The target is a bacterial GIY-YIG domain-containing protein: MVFFVYILQSLKDRSFYVGVSHNPEERLEKHNRPHKGYTGRKQPWVLVYTETFPTKTEALKRENFIKAQKSRVFIENLIKGSSAG

The starting nanobody, numbered sequentially like the target, is: EVQLVESGGGLVQPGGSLRLSCAASGFTFETYAMSWVRQAPGKGLEWIGRITGIDFDKYNPSLKSLVTISRDNSKNTLYLQMNSLRAEDTATYYCAKAVYFDANSDNEIESLKYWGQGTTVTVSS

The two are predicted to dock like this:
Amino acid sequence: MVFFVYILQSLKDRSFYVGVSHNPEERLEKHNRPHKGYTGRKQPWVLVYTETFPTKTEALKRENFIKAQKSRVFIENLIKGSSAG
Amino acid sequence: EVQLVESGGGLVQPGGSLRLSCAASGFTFETYAMSWVRQAPGKGLEWIGRITGIDFDKYNPSLKSLVTISRDNSKNTLYLQMNSLRAEDTATYYCAKAVYFDANSDNEIESLKYWGQGTTVTVSS
């Protein structure tokens, strides 16, 4: 089973959400359904980054690393590195 | 049901330009990344590039000088602009919906789950 670190960007306010899942499509759809809370107030969300890992532990480690930067610029560079090729 | 329908293919002279379109339905187009892939006669699949719903794009380095990917989320339409076309660009061109994409992968094709039927471009004198 493959695990993903994924990043979403809000079209409402450009904020980022970082998560881990084995099914990023399912998570994107859930975040975009009406609900209360942080992601519900900022819909719609766009999938802007994914990164694959062979284990959940490695994906969670990567998620924690990304969140620990507490840096919009770090995330933007991560996305740009994916886009620049 | 996800449906992707490519159009705009045809015969074009070397050095010419062509814009392909992909009409999408059955999903929330703006929230997903979309890709273009081509297959020349007798050859394997070649990934062209990808664009997210916020217009961040990535291109196959060998093709990025020839192509521009864009999208119009209000029309659920993906575009591929091709310029300075050569005979070697003759291929069937497909659009595809990405359900994920691997930022570090050399093979963006494995992540493409839903594909159109393709549109054929022939570059010939």

All structures and binding changes here are computed predictions, not experimental observations.

## Candidate 1: CDR1 and CDR3 aromatics

Can you tell whether Y32->H + Y100->N + F101->I improves or worsens binding? It worsens predicted binding. In the starting design, binder Y32 hydrogen-bonds to target E29, while the Y100 and F101 rings cover target F4 and the L47 to T50 strand. The candidate cannot be placed reliably, so lost aromatic packing is only a plausible cause.

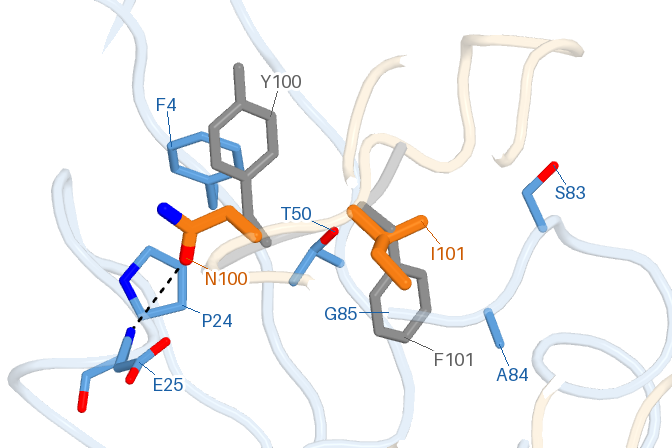
F101->I + Y100->N, with old side chains gray, new ones orange, and target residues including F4, P24 and T50 blue. Here and below, any dashes link polar atoms that lie close in one sampled model; the text follows the consensus of the predictions, so the two can differ.

## Candidate 2: Moving a CDR2 arginine

Does R50->P + T52->R + V99->I confer improved recognition of the target? No, modelled recognition worsens. Binder R50 originally hydrogen-bonds to the backbone of target S82, which proline cannot do, and T52 sits beside target L47 and V48. A long, charged arginine may fit poorly there, though no dependable pose confirms it.

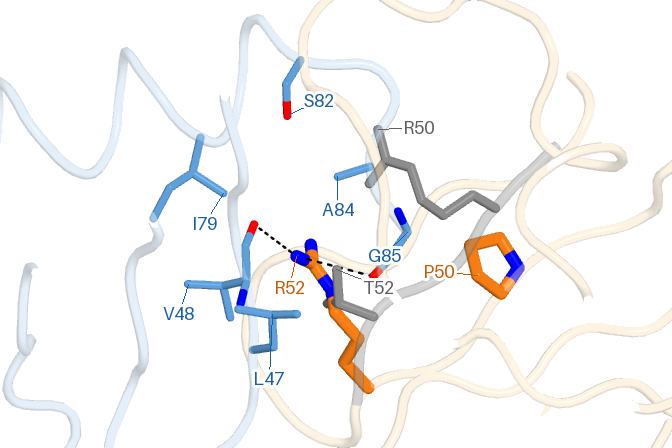
T52->R + R50->P near target L47, V48, I79 and S82.

## Candidate 3: Two tyrosines and an alanine

What's the likely effect of Y32->N + Y100->F + A103->L? Likely a large loss in predicted binding. Asparagine removes the binder ring lying against target E25, L28 and E29, and leucine might crowd the backbone pairing of binder A103 with target T50. The new arrangement is too uncertain to check either idea.

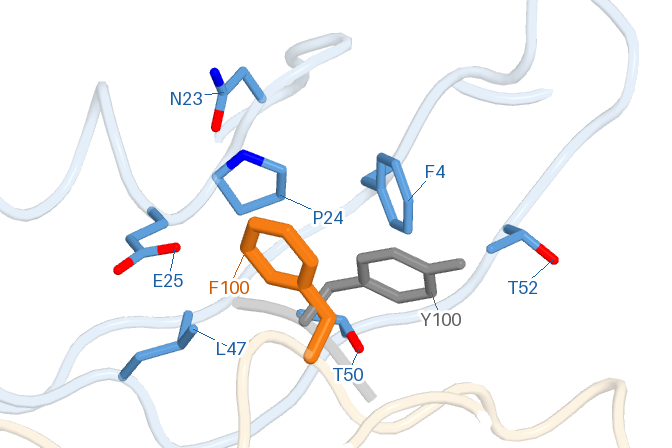
Y100->F near target F4, P24, E25 and T50.

## Candidate 4: Positions 31, 99 and 104

Does T31->I + V99->G + N104->D improve binding, or is it a liability? It's predicted to be a serious liability, so the starting design stays. With no trustworthy pose, the old contacts are the only guide. Glycine removes the side chain resting on target E25, and aspartate may repel target E51, the hydrogen-bond partner of binder N104.

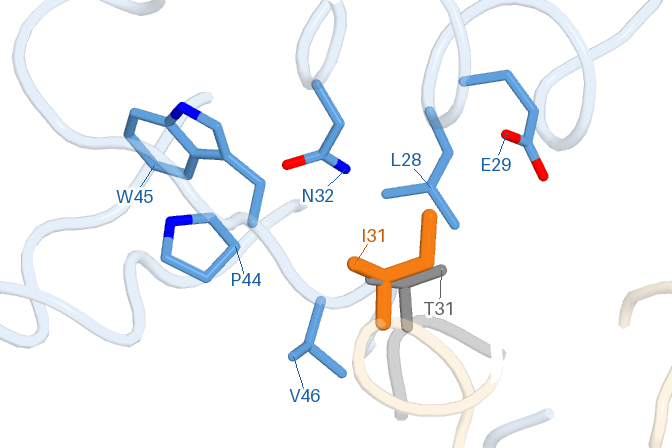
T31->I near target L28, N32, W45 and V46.

## Candidate 5: Positions 30, 31 and 54

Can you tell whether E30->M + T31->I + I54->A improves or worsens binding? It greatly improves predicted binding, and all three mutations carry forward. Binder I31 keeps threonine's backbone bond to target L47 and extends its packing from W45 to L28, N32 and V46. Binder residue 30 trades target L11 for P44, while A54 only grazes the strands that isoleucine covered.

Broader nonpolar packing at 31 may help, but T31->I also appears in candidate 4, so the accompanying mutations evidently matter.

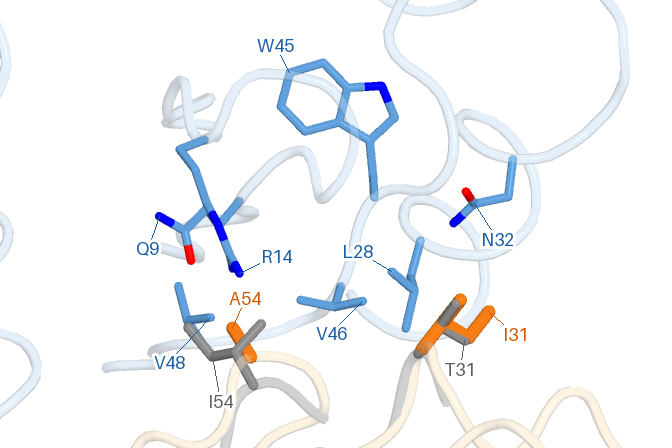
T31->I + I54->A near target Q9, L28, N32, W45 and V46.

## Candidate 6: An isomer and two rings

Does I31->L + V99->Y + F101->H confer improved recognition? No, predicted recognition falls below that of the best design so far. Binder L31 still touches target L28 but gives up N32, W45 and V46, suggesting that isoleucine's branching fits better. Binder H101 loses the packing along target L47 to Y49, and Y99 meets target E25 as valine did.

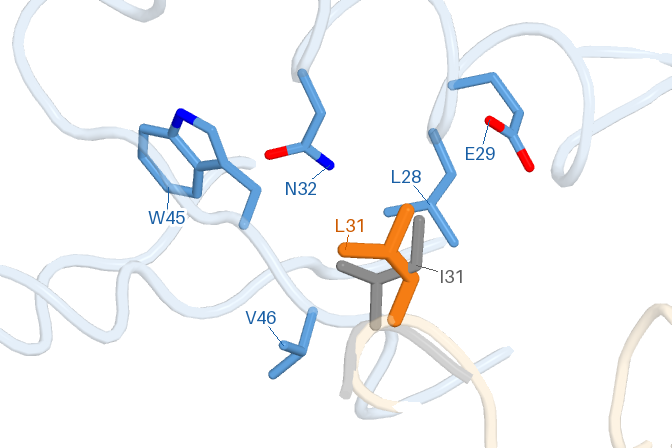
I31->L near target L28, N32, W45 and V46.

## Candidate 7: Three CDR3 neighbours

What's the likely effect of V99->R + Y100->I + F101->S? A large loss in binding is expected. Binder R99 gains a salt bridge to target E25, but I100 leaves target F4, S101 keeps only its backbone bond to target T50, and I31 loses its bond to target L47. The new charge pair apparently cannot make up for these losses.

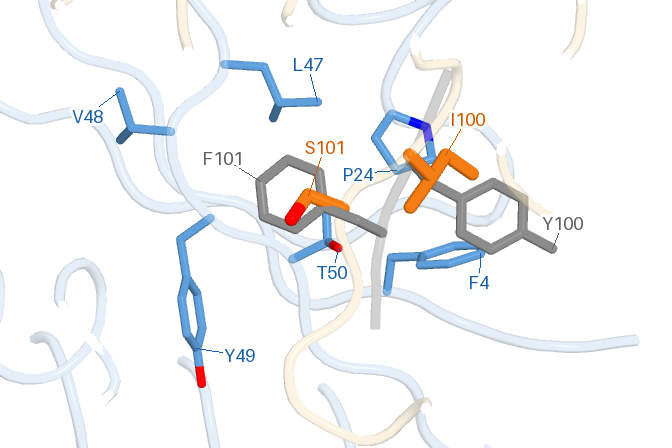
Y100->I + F101->S near target F4 and L47 to T50.

## Candidate 8: Further along CDR3

Does N104->R + I109->L improve binding, or is it a liability? It improves modelled binding, and both mutations are kept. Binder N104 hardly reaches target E51, whereas the longer arginine lies against it and hydrogen-bonds to the backbone of target T52. Binder residue 109 makes no lasting contact in either form, so arginine is the likelier contributor, although it is not tested alone.

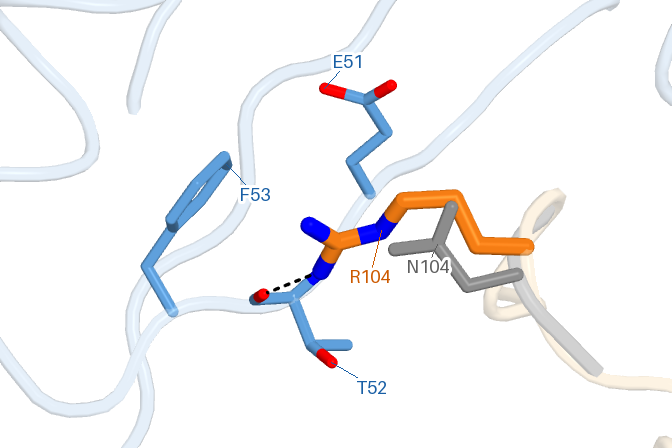
N104->R near target E51, T52 and F53.

## Candidate 9: CDR2 and CDR3 together

Can you tell whether T52->D + F56->Y + A98->V + Y100->P improves or worsens binding? It improves predicted binding, making this the best design so far. Where binder Y100 touched only target F4, proline nestles among F4, P24, E25 and T50. Binder Y56 adds target Q9 and K80 to phenylalanine's contacts with V48 and I79.

Binder D52 keeps target V48 but loses L47, and V98 just brushes target E25. The added packing may outweigh losses elsewhere, including binder Y32's hydrogen bond to target E25, but no single mutation can take the credit.

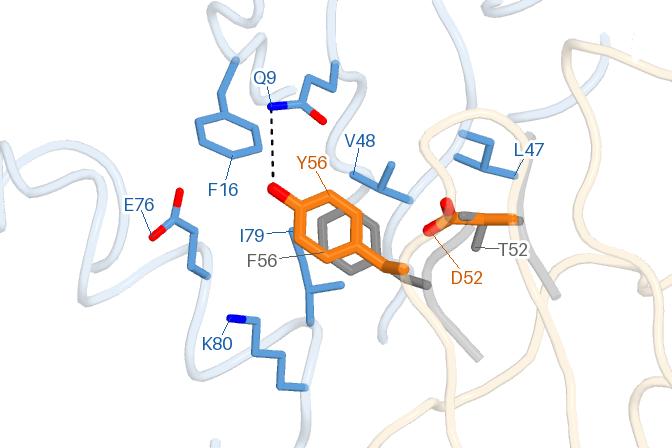
F56->Y + T52->D near target Q9, V48, I79 and K80.

## Candidate 10: Positions 100 and 104

Does P100->F + R104->N confer improved recognition? No, computed recognition worsens sharply. Binder F100 retains only target F4 from proline's cluster. In the best design so far, R104 also forms a salt bridge with target E51, touches F53 and bonds to the T52 backbone; asparagine merely rests against E51. Either loss could drive the drop.

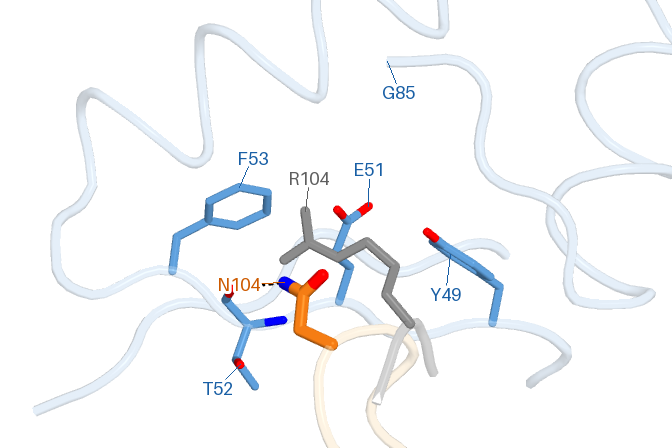
R104->N near target E51, T52 and F53.

## Candidate 11: Positions 52, 100, 104 and 113

What's the likely effect of D52->T + P100->F + R104->N + K113->G? Likely a steep fall in predicted binding. Binder residue 52 touches target V48 either way, and 113 stays off the interface. Although N104 hydrogen-bonds to target E51 here, the proline cluster and arginine's reach are again missing, which points to the pair shared with candidate 10.

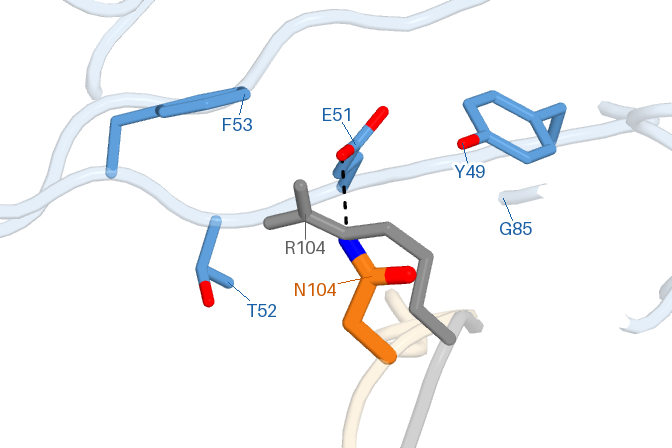
R104->N beside target Y49, E51, T52 and F53.

## Candidate 12: Positions 53, 102 and 104

Does G53->H + D102->Y + R104->K improve binding, or is it a liability? It's a major liability in the prediction. The nanobody shifts, with H53 against target L11 and V46, and Y102 losing aspartate's hydrogen bond to target T52. Binder K104 finds no stable partner, hinting that positive charge alone is insufficient, though the other mutations may displace it.

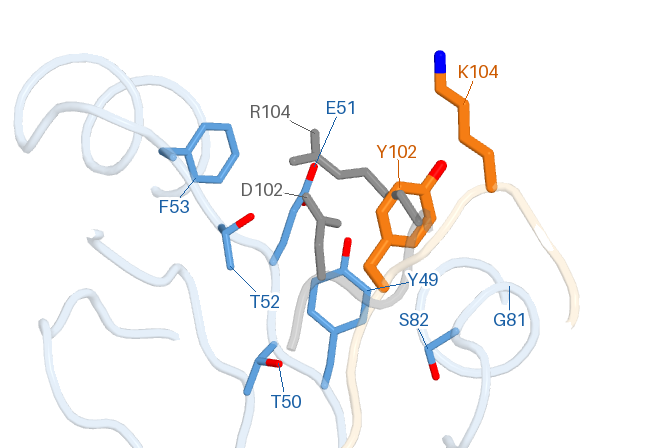
D102->Y + R104->K near target Y49, E51, T52 and G81.

## Candidate 13: One mutation in each loop

Can you tell whether Y32->N + G53->D + R104->K improves or worsens binding? It greatly worsens predicted binding. No reliable pose emerges to explain why. Binder N32 lacks the ring that meets target E25 and L28, D53 brings charge near nonpolar target L11 and V46, and lysine may not reproduce arginine's hydrogen bonding.

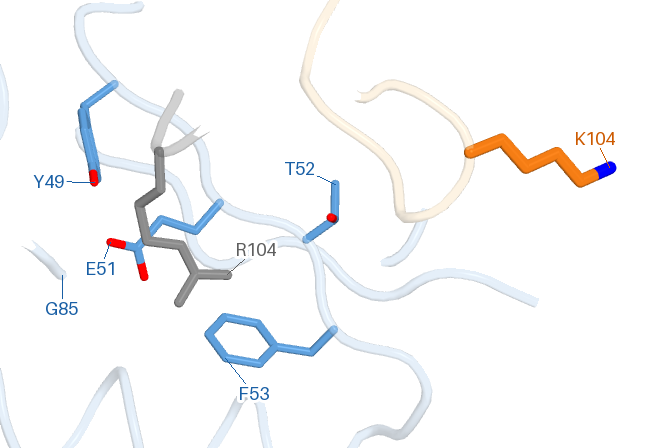
R104->K laid onto the earlier design's pose, near target E51, T52 and F53.

## Candidate 14: Positions 30, 100 and 104

Does M30->W + P100->H + R104->V confer improved recognition? No, recognition is predicted to be far worse. The binder's placement is uncertain, but valine cannot form arginine's salt bridge with target E51. Histidine may fit poorly in proline's niche, and tryptophan adds bulk where methionine meets target P44.

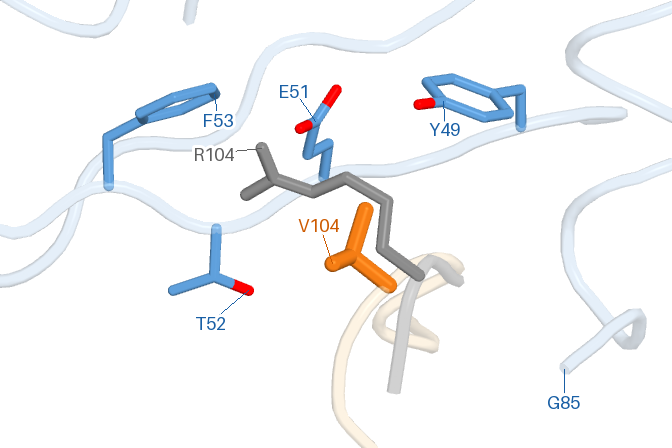
R104->V near target E51, T52 and F53.

## Candidate 15: Two aromatic side chains

What's the likely effect of G53->F + P100->Y? Likely a large loss in modelled binding. Binder F53 reaches target L11 and V46, but Y100 keeps only target F4, and I31 loses target V46 and its backbone bond to L47. As in candidates 10 and 11, an aromatic ring seems a poor substitute for proline.

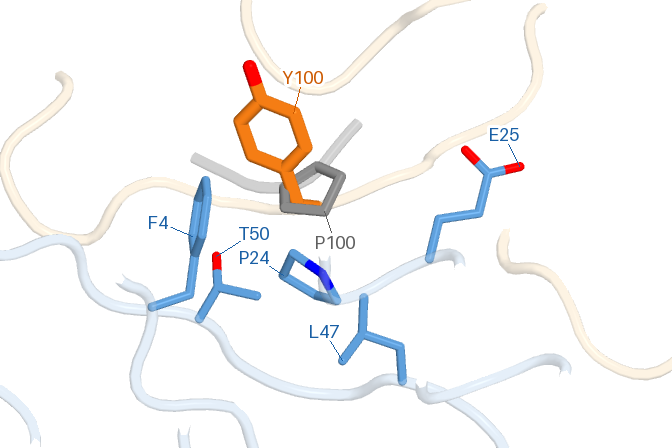
P100->Y near target F4, P24, E25 and T50.

## Candidate 16: Positions 53, 56 and 101

Does G53->R + Y56->S + F101->M improve binding, or is it a liability? Neither; predicted binding is about the same, and the mutations are not kept. Binder R53 skims target L11, S56 retains only target V48, and M101 preserves the backbone bond to target T50. Binder I31 gains packing on target E29 and N32 but loses V46 and its bond to L47. The contacts do not clearly explain this tolerance.

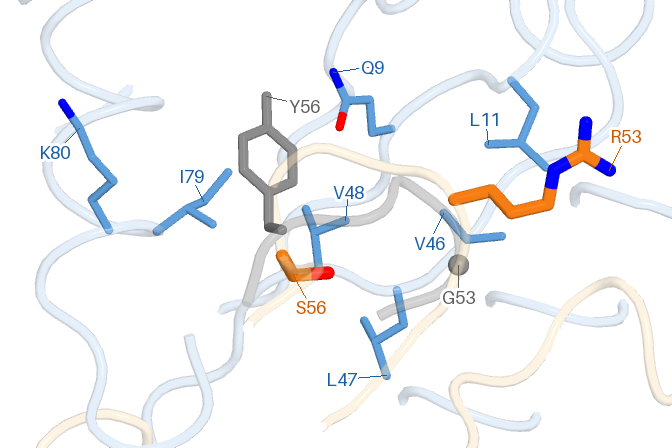
Y56->S + G53->R near target Q9, L11, V48 and I79.

## What the predictions favor

The best design overall is candidate 9, predicted to bind far better than the start: EVQLVESGGGLVQPGGSLRLSCAASGFTFMIYAMSWVRQAPGKGLEWIGRIDGADYDKYNPSLKSLVTISRDNSKNTLYLQMNSLRAEDTATYYCAKVVPFDARSDNELESLKYWGQGTTVTVSS

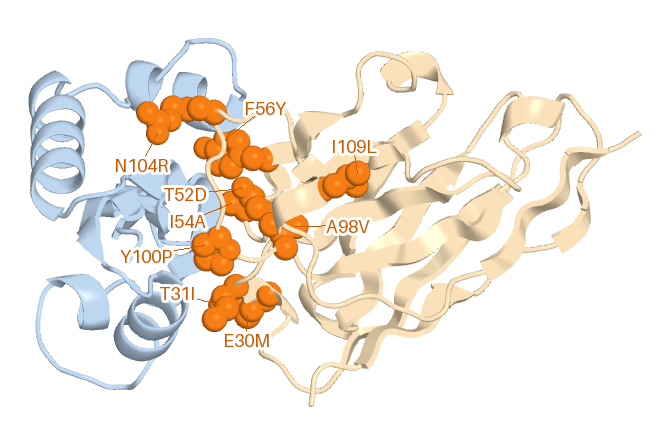
The final complex, with the target pale blue, the binder pale orange and side chains that differ from the start as orange spheres.

The predictions favor a CDR3 that follows the target's Y49 to F53 strand, with binder residues 101 and 103 making backbone bonds to target T50 and D102 hydrogen-bonding to target T52. They prefer a compact proline at binder 100, against target F4, P24 and E25, and a long arginine at 104, reaching target E51 and the T52 backbone.

In CDR1 they favor branched, nonpolar I31 against target L28 and V46, and aromatic Y32 along the target's E25 to E29 helix, where binder K97 pairs with E25. Binder Y56 broadens the interface, but its ring, like that of F101, appears replaceable in at least one combination.

They disfavor aromatics in place of P100, shorter residues or lysine in place of R104, and replacing Y32 with histidine or asparagine, although each of these lessons rests on mutations made in groups.